# A minibinder against CymR

The target was the HTH-type transcriptional regulator CymR, from Bacillota.

Target sequence: MQWNQATDYAFRVVLYLAGLPPGEVASGVIIADRQHIPHRFLQKIMRLLSAAGVVKSFRGVAGGFALAKAPAAISLYDVIVAMEGPLAIHRCLADRKACNRDCEQECPVHQALAGIQDRLAADLASVTFAALAAKANKSSRR

Starting binder sequence: GPLSPEQKAILKELKEELKAIFEEYIDSDDKSDEAKEAFYKKLVAKFYEVEAKYPDKIVKAFEHAMFLYNMEVFDAEANGVEDKEEMKALLQ

Predicted structure:
């Protein structure tokens, strides 16, 4: 399982914004430069993160992008869902109509994979950008 | 606080320089990924030139103008606007 490249860049965007002083904003052009994100990806990333309520744009005198909520309220899961849609490790879990066996409710493989997916989602949700930003500040590398 | 009259005059000149970079992009027929990256590198270079020379209030106001112009041009392109004069009119 592998998320698309835009999701990897979105993690960098959210982490950068989480490191800004409270009340500060940044332009997308500068975010992309400092985070080594190809500029062609940035508008898509900002649109999807904004639609999910992870970032917001300010068009007033001090305009730019900022997080829409505190870094402690934003997880890896939130960013993945914003960029990829709902987490699904198997086709059957994404769309119950995709199974051609018509036994999904009683299928032990489906139930096992659903349990694994729930634990994966919980693990991803437990990793907040407040915690990630704190780790980044302790590291003198990069 | 608000910009002083002197700072507003400086910002006005910087915005004209910024508009020139955007107008060069708008006028170009080359909208390849490579051309877009080159355009954005010019914006970044201009921003760091401004950051090195001017007080933080001016730098933040300049970054804001760059953000607004970029959003206007991007939105216009996404909506299929191809008239170069119409696109340039967005740069206020």
């Amino acid at each position: 399982m592998q998320w698309n490249q835009a999701t990897d860049y979105a993690f960098r965007v959210v982490l950068y914004l989480a490191g800004l002083p409270p009340g500060e904003v940044a332009s997308g052009v500068i975010i992309a430069d400092r985070q080594h994100i190809p500029h062609r990806f940035l508008q898509k990333i900002m649109r999807l993160l904004s639609a999910a309520g992870v970032v917001k744009s300010f068009r007033g005198v001090a305009g730019g992008f900022a997080l829409a909520k505190a870094p402690a309220a934003i997880s890896l899961y939130d960013v993945i869902v914003a960029m990829e849609g709902p987490l699904a490790i198997h086709r059957c879990l994404a769309d119950r109509k995709a199974c051609n066996r018509d036994c999904e409710q009683e299928c032990p493989v489906h139930q096992a994979l659903a349990g694994i997916q729930d634990r994966l989602a919980a693990d991803l949700a437990s990793v907040t950008f407040a915690a990630l930003a704190a780790k980044a500040n302790k590291s003198s590398r990069r | 606080g608000p910009l002083s009259p002197e700072q507003k005059a400086i910002l006005k000149e910087l915005k004209e320089e910024l508009k020139a970079i955007f107008e060069e992009y708008i006028d170009s027929d080359d909208k390849s990924d490579e051309a877009k990256e080159a355009f954005y590198k010019k914006l970044v270079a201009k921003f760091y030139e401004v950051e090195a020379k001017y007080p933080d209030k001016i730098v933040k106001a300049f970054e804001h103008a760059m953000f607004l112009y970029n959003m206007e041009v991007f939105d216009a392109e996404a909506n299929g606007v191809e008239d170069k004069e119409e696109m340039k009119a967005l740069l206020q």

Every complex described here was modelled, and every binding outcome was predicted from those models rather than measured.

## Contacts along the binder's second and third helices

The first round made H64Q in helix 3 of the binder, where His64 hydrogen-bonded to the backbone of the target's Gly60 and Val61 and lay against Val61 and Gly63. Predicted affinity was essentially unchanged, and the starting design remained the parent. Gln64 kept the hydrogen bond to Val61, which suggested that an amide could do enough of the imidazole's job beside this loop.

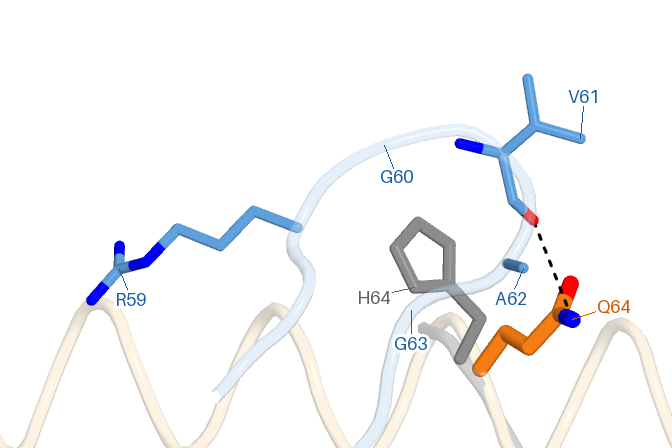
H64Q beside target residues Arg59 to Gly63, with the old side chain in gray, the new one in orange and the target's residues in blue. Here and below, any dashes link polar atoms that lie close in one sampled model; some don't hold up in repeat predictions, and the text doesn't count them.

Round 2, K60Y, replaced a helix 3 lysine that formed a salt bridge with the target's Glu24. The variant was expected to be a much weaker binder and was dropped. It could not be placed reliably on the target, but a neutral tyrosine cannot form that ion pair, a plausible source of the loss.

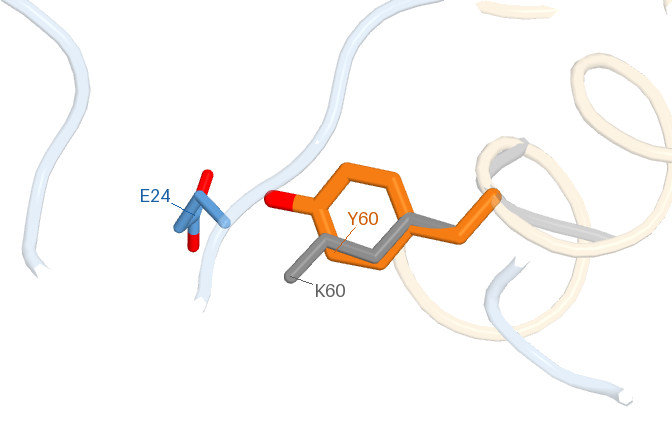
K60Y laid onto the parent's pose, with the target's Glu24.

In helix 2, the binder's Asp33 rested against the target's Arg40, and round 3 changed it with D33T. Predicted affinity decreased, and the binding pose became uncertain. The lost negative charge was one candidate explanation; another was that threonine, branched at its beta carbon, tends to sit poorly in helices.

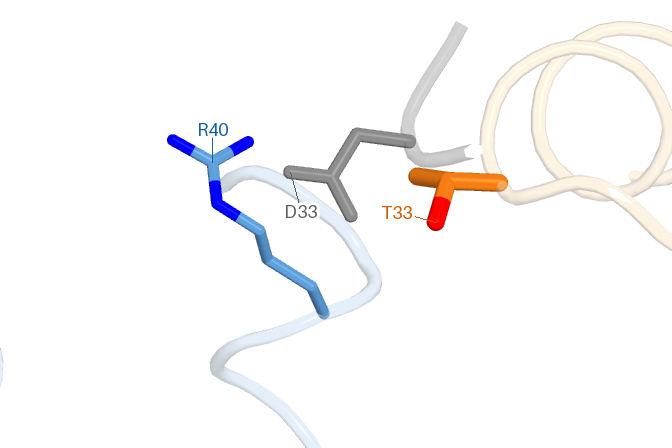
D33T and the target's Arg40.

Round 4 introduced E51W further along helix 2, where Glu51 made a salt bridge with the target's Arg34. By the model, this variant was far less likely to bind. No dependable complex emerged, though exchanging a carboxylate for a bulky indole presumably cost the pairing with arginine and may also have crowded the site.

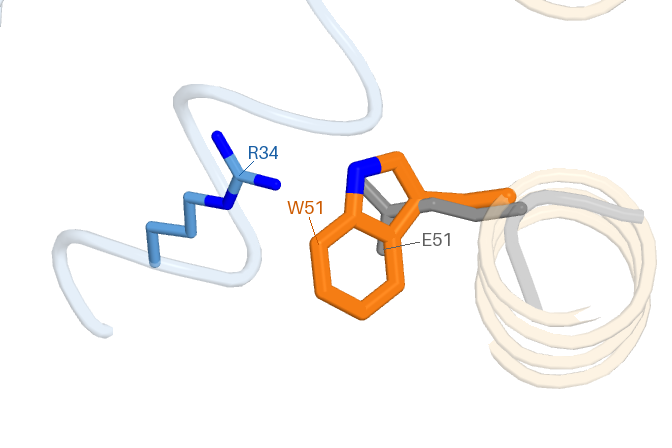
E51W superimposed on the parent's pose, next to the target's Arg34.

The binder's Tyr40, also in helix 2, lay against the target's Val29 and His39 until round 5 substituted it with Y40I. Predicted affinity fell sharply, and the model left the new contacts unresolved. Isoleucine is hydrophobic too, so the position probably needed the reach and flat face of the ring to span those residues.

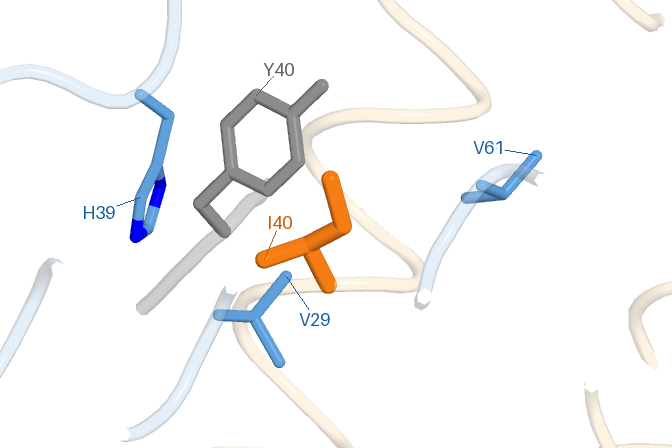
Y40I with the target's Val29, His39 and Val61.

Round 6 returned to the binder's Asp33, the neighbour of the target's Arg40, with D33Q. The variant was about as likely to bind as the parent, by the model, and was not kept. Gln33 only grazed Arg40. Since a neutral residue with so little contact was tolerated, threonine's shape or low helix propensity seemed a better explanation for round 3 than charge.

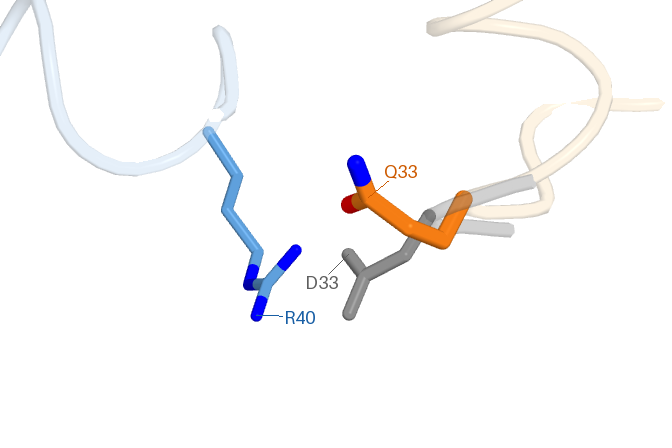
D33Q and the target's Arg40.

Round 7 tested E63I in helix 3. Glu63 hydrogen-bonded to both the backbone and the side chain of the target's Ser27, while packing against that serine and Ile30. The result was expected to be a far weaker binder, with no well-defined pose. An isoleucine side chain cannot accept hydrogen bonds, and any nonpolar contact it offered apparently failed to compensate.

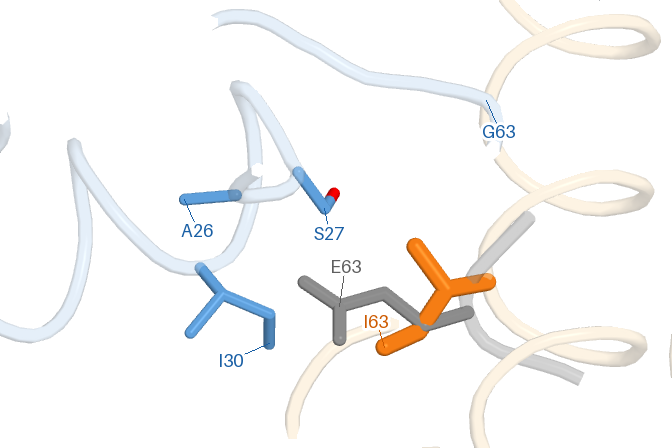
E63I among the target's Ala26, Ser27, Ile30 and Gly63.

In round 8, E63D shortened the same Ser27-binding glutamate by a methylene. Predicted affinity decreased, though less than with isoleucine, and the complex was again uncertain. Together the two mutations suggested that the carboxylate was useful but needed glutamate's length to meet the target's serine properly.

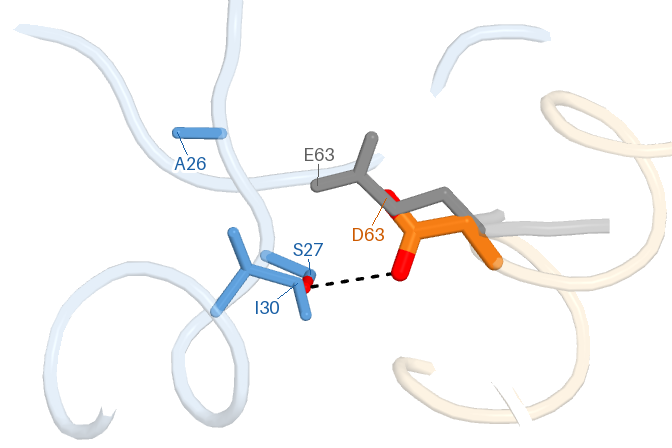
E63D with the target's Ala26, Ser27 and Ile30.

Round 9 made E37Q in helix 2, where Glu37 leaned on the target's His39 and hydrogen-bonded to its backbone and side chain. The model rated the variant less likely to bind, leaving the starting design as the parent. There was no trustworthy pose to inspect. Glutamine is nearly the same size as glutamate, so the likely cost was chemical: a neutral amide is a poorer hydrogen-bond acceptor than a carboxylate.

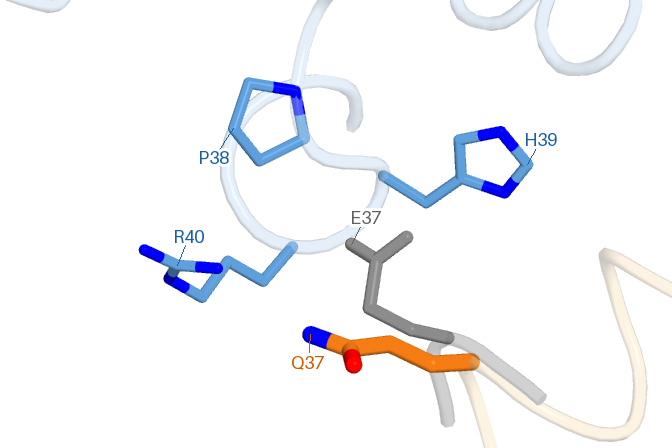
E37Q beside the target's Pro38, His39 and Arg40.

## Helix 3 near the target's Arg59 and Gln43

The binder's Leu68 packed against the target's Arg59, in a glycine-rich loop, and round 10 replaced it with L68N. Predicted affinity increased, and this variant became the parent. Asn68 sat against the target's Gly60 and hydrogen-bonded to its backbone. Glycine leaves the main chain accessible, so a small polar side chain probably suited this surface better than leucine had.

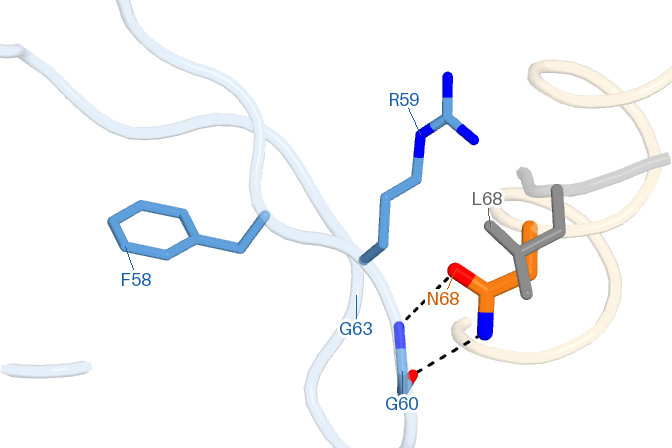
L68N with the target's Phe58, Arg59, Gly60 and Gly63.

Round 11 added A78E further along helix 3, at an alanine with no persistent target contact. The variant was expected to be a much weaker binder and was set aside. The model did not settle on a pose, and the parent's contacts did not explain so large an effect.

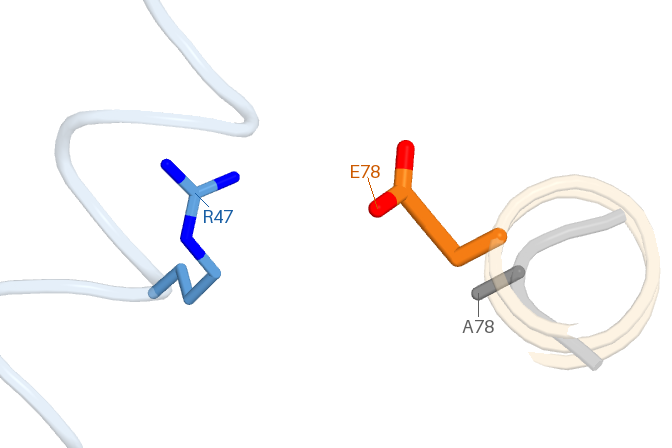
A78E laid onto the parent's pose, with the target's Arg47.

In round 12, F74I replaced a helix 3 phenylalanine that rested on the target's Gln43. The variant was expected to be a stronger binder and became the parent, now carrying L68N and F74I. Ile74 still touched Gln43, while hydrogen bonds were lost from the binder's Glu37 to the target's Arg40 backbone and from the binder's Tyr40 to Gln43. A smaller side chain may have fitted more comfortably, but the contacts alone did not account for the gain.

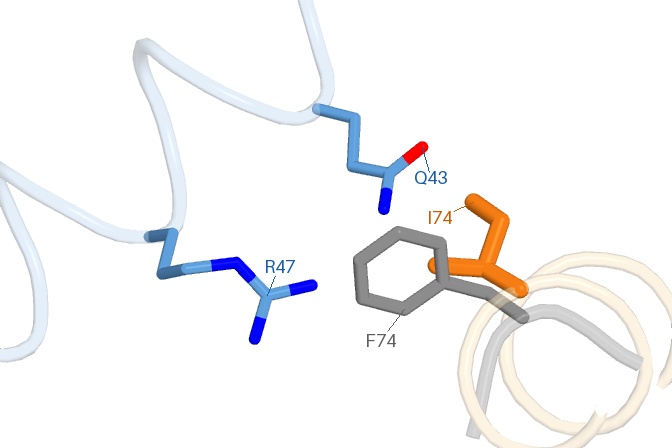
F74I with the target's Gln43 and Arg47.

Round 13, E72D, shortened a binder glutamate that formed a salt bridge with the target's Arg59 in this parent. Predicted affinity held about level, so Glu72 stayed. Asp72 made the same salt bridge, presumably because the long, flexible arginine could accommodate either acid.

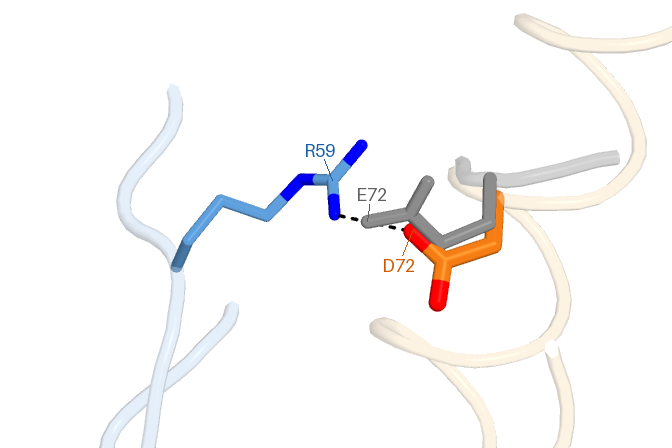
E72D and the target's Arg59.

## Helix 2, on and off the contact surface

Round 14 made A52E at a binder alanine that had no consistent contact with the target. The model found binding about equally likely, and the parent was retained. Glu52 did not engage the target either, as one would expect of a position outside the interface.

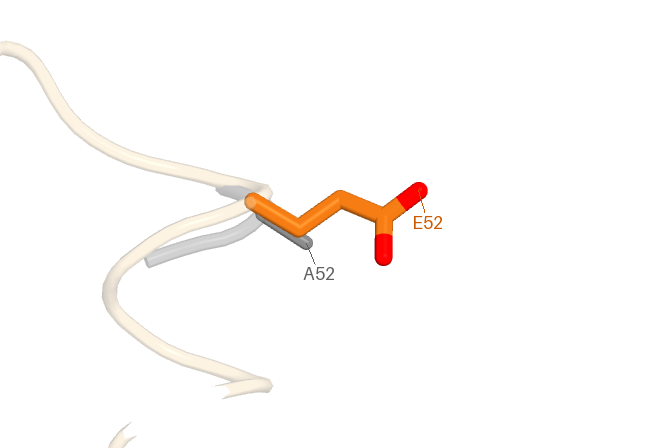
A52E, with no target residue close enough to be drawn.

The binder's Leu43 made a hydrophobic contact with the target's Val29, and round 15 changed it with L43Y. A large decrease in predicted affinity followed, and the variant had no reliable placement. The binder's Tyr40 and Met66 also met Val29, so there was probably too little room for a longer, rigid side chain with a polar tip.

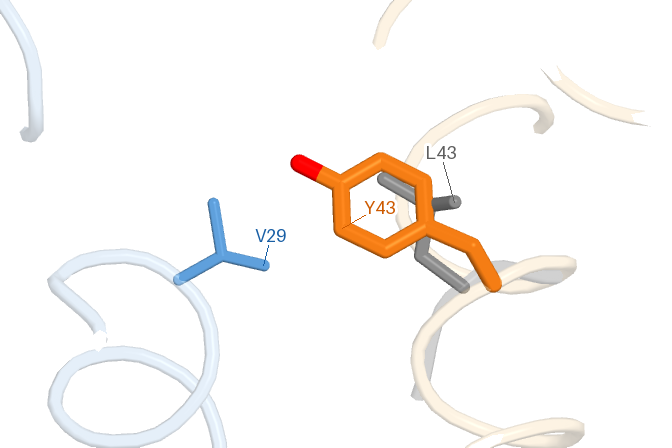
L43Y and the target's Val29.

## Helix 3 across the target's Ser27 and Arg59 loops

Round 16 tested F67T. The binder's Phe67 lay against the target's Ser27, Gly63, Gly64 and Phe65. By the model, the variant was much less likely to bind, and it was discarded. Thr67 hydrogen-bonded to Ser27 and still touched the glycines, but no longer reached Phe65. The binder's Glu63 also lost its hydrogen bond to the Ser27 side chain, and its Met66 came away from the target's Val29. Threonine seemed too short to replace what the ring had provided.

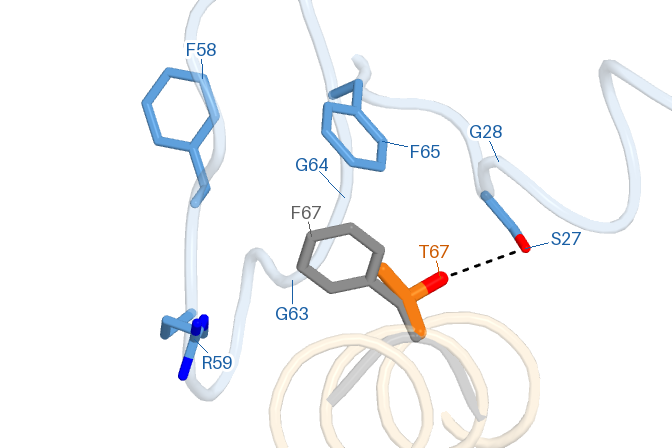
F67T among the target's Ser27, Gly28, Phe58, Arg59 and Gly63 to Phe65.

Round 17 made F67E at the same phenylalanine, between the target's Ser27 and its Gly63 to Phe65 stretch. Predicted affinity increased, and F67E joined L68N and F74I in the parent. Glu67 hydrogen-bonded to Ser27, packed against it and both glycines, and made further hydrogen bonds to the backbone of the target's Gly28 and Val29. Those residues begin a helix, where free backbone NH groups and the helix dipole favor a negative charge. Threonine had also bonded to Ser27, so reaching this helix end was the likelier source of the gain.

Other contacts shifted too. The binder's Lys60 gained packing against the target's Glu24 and a hydrogen bond to its Val25 backbone, and the binder's His64 now touched Val25. Meanwhile the binder's Leu43 left Val29, its Glu63 lost the bond to the Ser27 side chain, and its Glu72 lost the salt bridge with the target's Arg59.

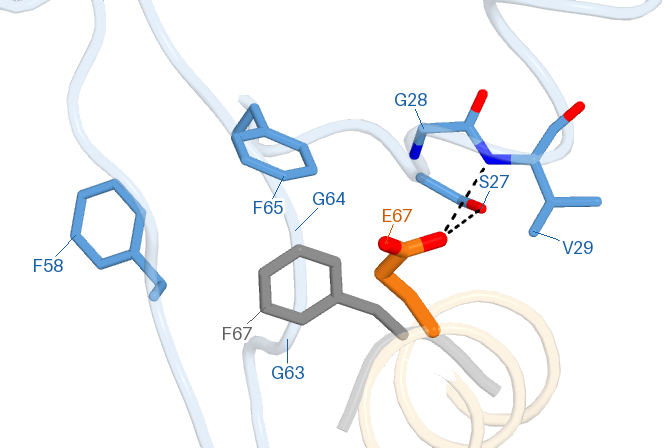
F67E among the target's Ser27 to Val29, Phe58 and Gly63 to Phe65.

Round 18 introduced E72P, at a binder glutamate that by now only brushed the target's Arg59. The variant was expected to be a weaker binder and was not carried forward. Pro72 packed against Arg59, and the binder's Met71 moved from the target's Gly64 to Gly63. The binder's His64 lost contact with the target's Val61, and its Tyr48 lost a hydrogen bond to the target's Arg34. Proline lacks a backbone NH, so it probably distorted helix 3 in a way aspartate had not.

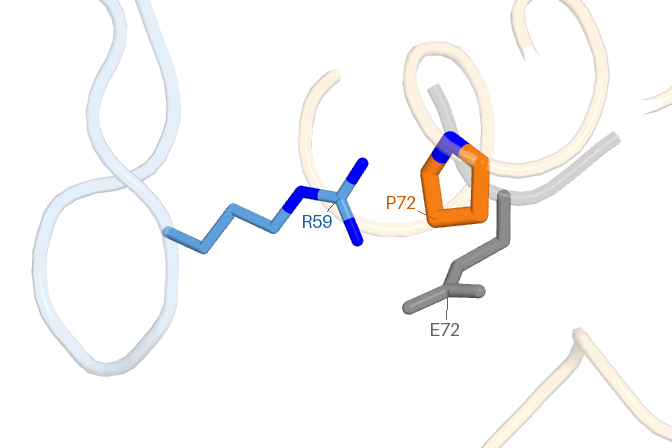
E72P and the target's Arg59.

Round 19 tried K60Y on this parent, in which Lys60 packed and formed a salt bridge with the target's Glu24 and hydrogen-bonded to its Val25 backbone. Predicted affinity decreased, and lysine was retained. Tyr60 made only glancing contact with the target's Val25 and Ala62. The binder's His64 traded the target's Val61 for Gly63 and a hydrogen bond to the Val25 backbone, while the binder's Tyr48 lost its bond to Arg34. The penalty was smaller than in round 2, perhaps because the rest of the interface now held better, but both rounds pointed to a role for the positive charge.

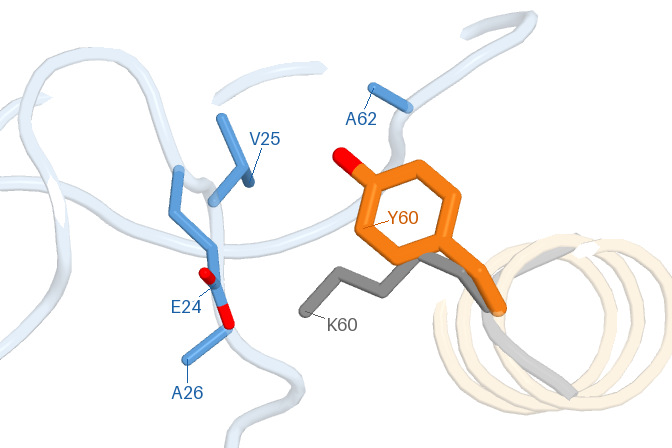
K60Y with the target's Glu24, Val25, Ala26 and Ala62.

## The whole interface

The best design overall was the round 17 variant, carrying F67E, L68N and F74I. It was expected to be a far stronger binder than the starting design.

Its sequence: GPLSPEQKAILKELKEELKAIFEEYIDSDDKSDEAKEAFYKKLVAKFYEVEAKYPDKIVKAFEHAMENYNMEVIDAEANGVEDKEEMKALLQ

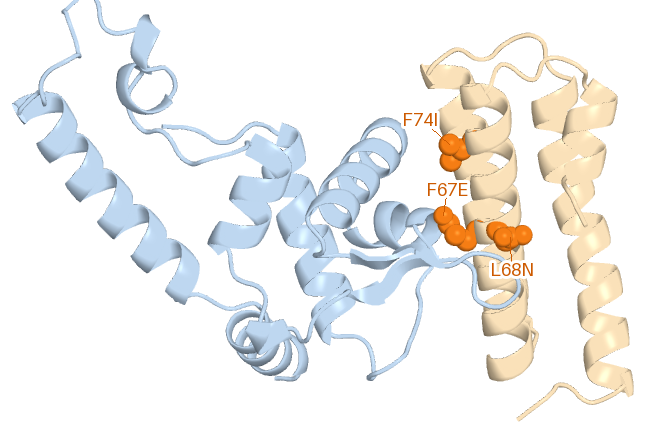
The final complex, with the target in pale blue, the binder in pale orange and the side chains that differ from the start as orange spheres.

The predictions favored a binder whose helix 3 offered polar groups to the target's exposed backbone. That meant a full-length glutamate at position 63 for the target's Ser27, another at 67 for the helix end at Gly28 and Val29, and an asparagine at 68 for Gly60. They also favored keeping the binder's charged Lys60, Glu51 and Glu37, opposite the target's Glu24, Arg34 and His39 respectively.

Among the packing residues, the model preferred tyrosine to isoleucine at binder position 40, leucine to tyrosine at 43, and isoleucine to phenylalanine at 74. The binder's Phe47 and Met66 covered the target's hydrophobic Val29 and Ile30 patch, though neither was varied. Binder positions 33 and 64 tolerated glutamine, 52 glutamate and 72 aspartate, without predicted gain.

The changes to avoid, by these predictions, were aromatic residues in place of the binder's Glu51 or Lys60, a shorter or nonpolar side chain at 63, glutamine at 37, threonine at 33 or 67, proline at 72 and, for reasons the contacts left open, glutamate at 78.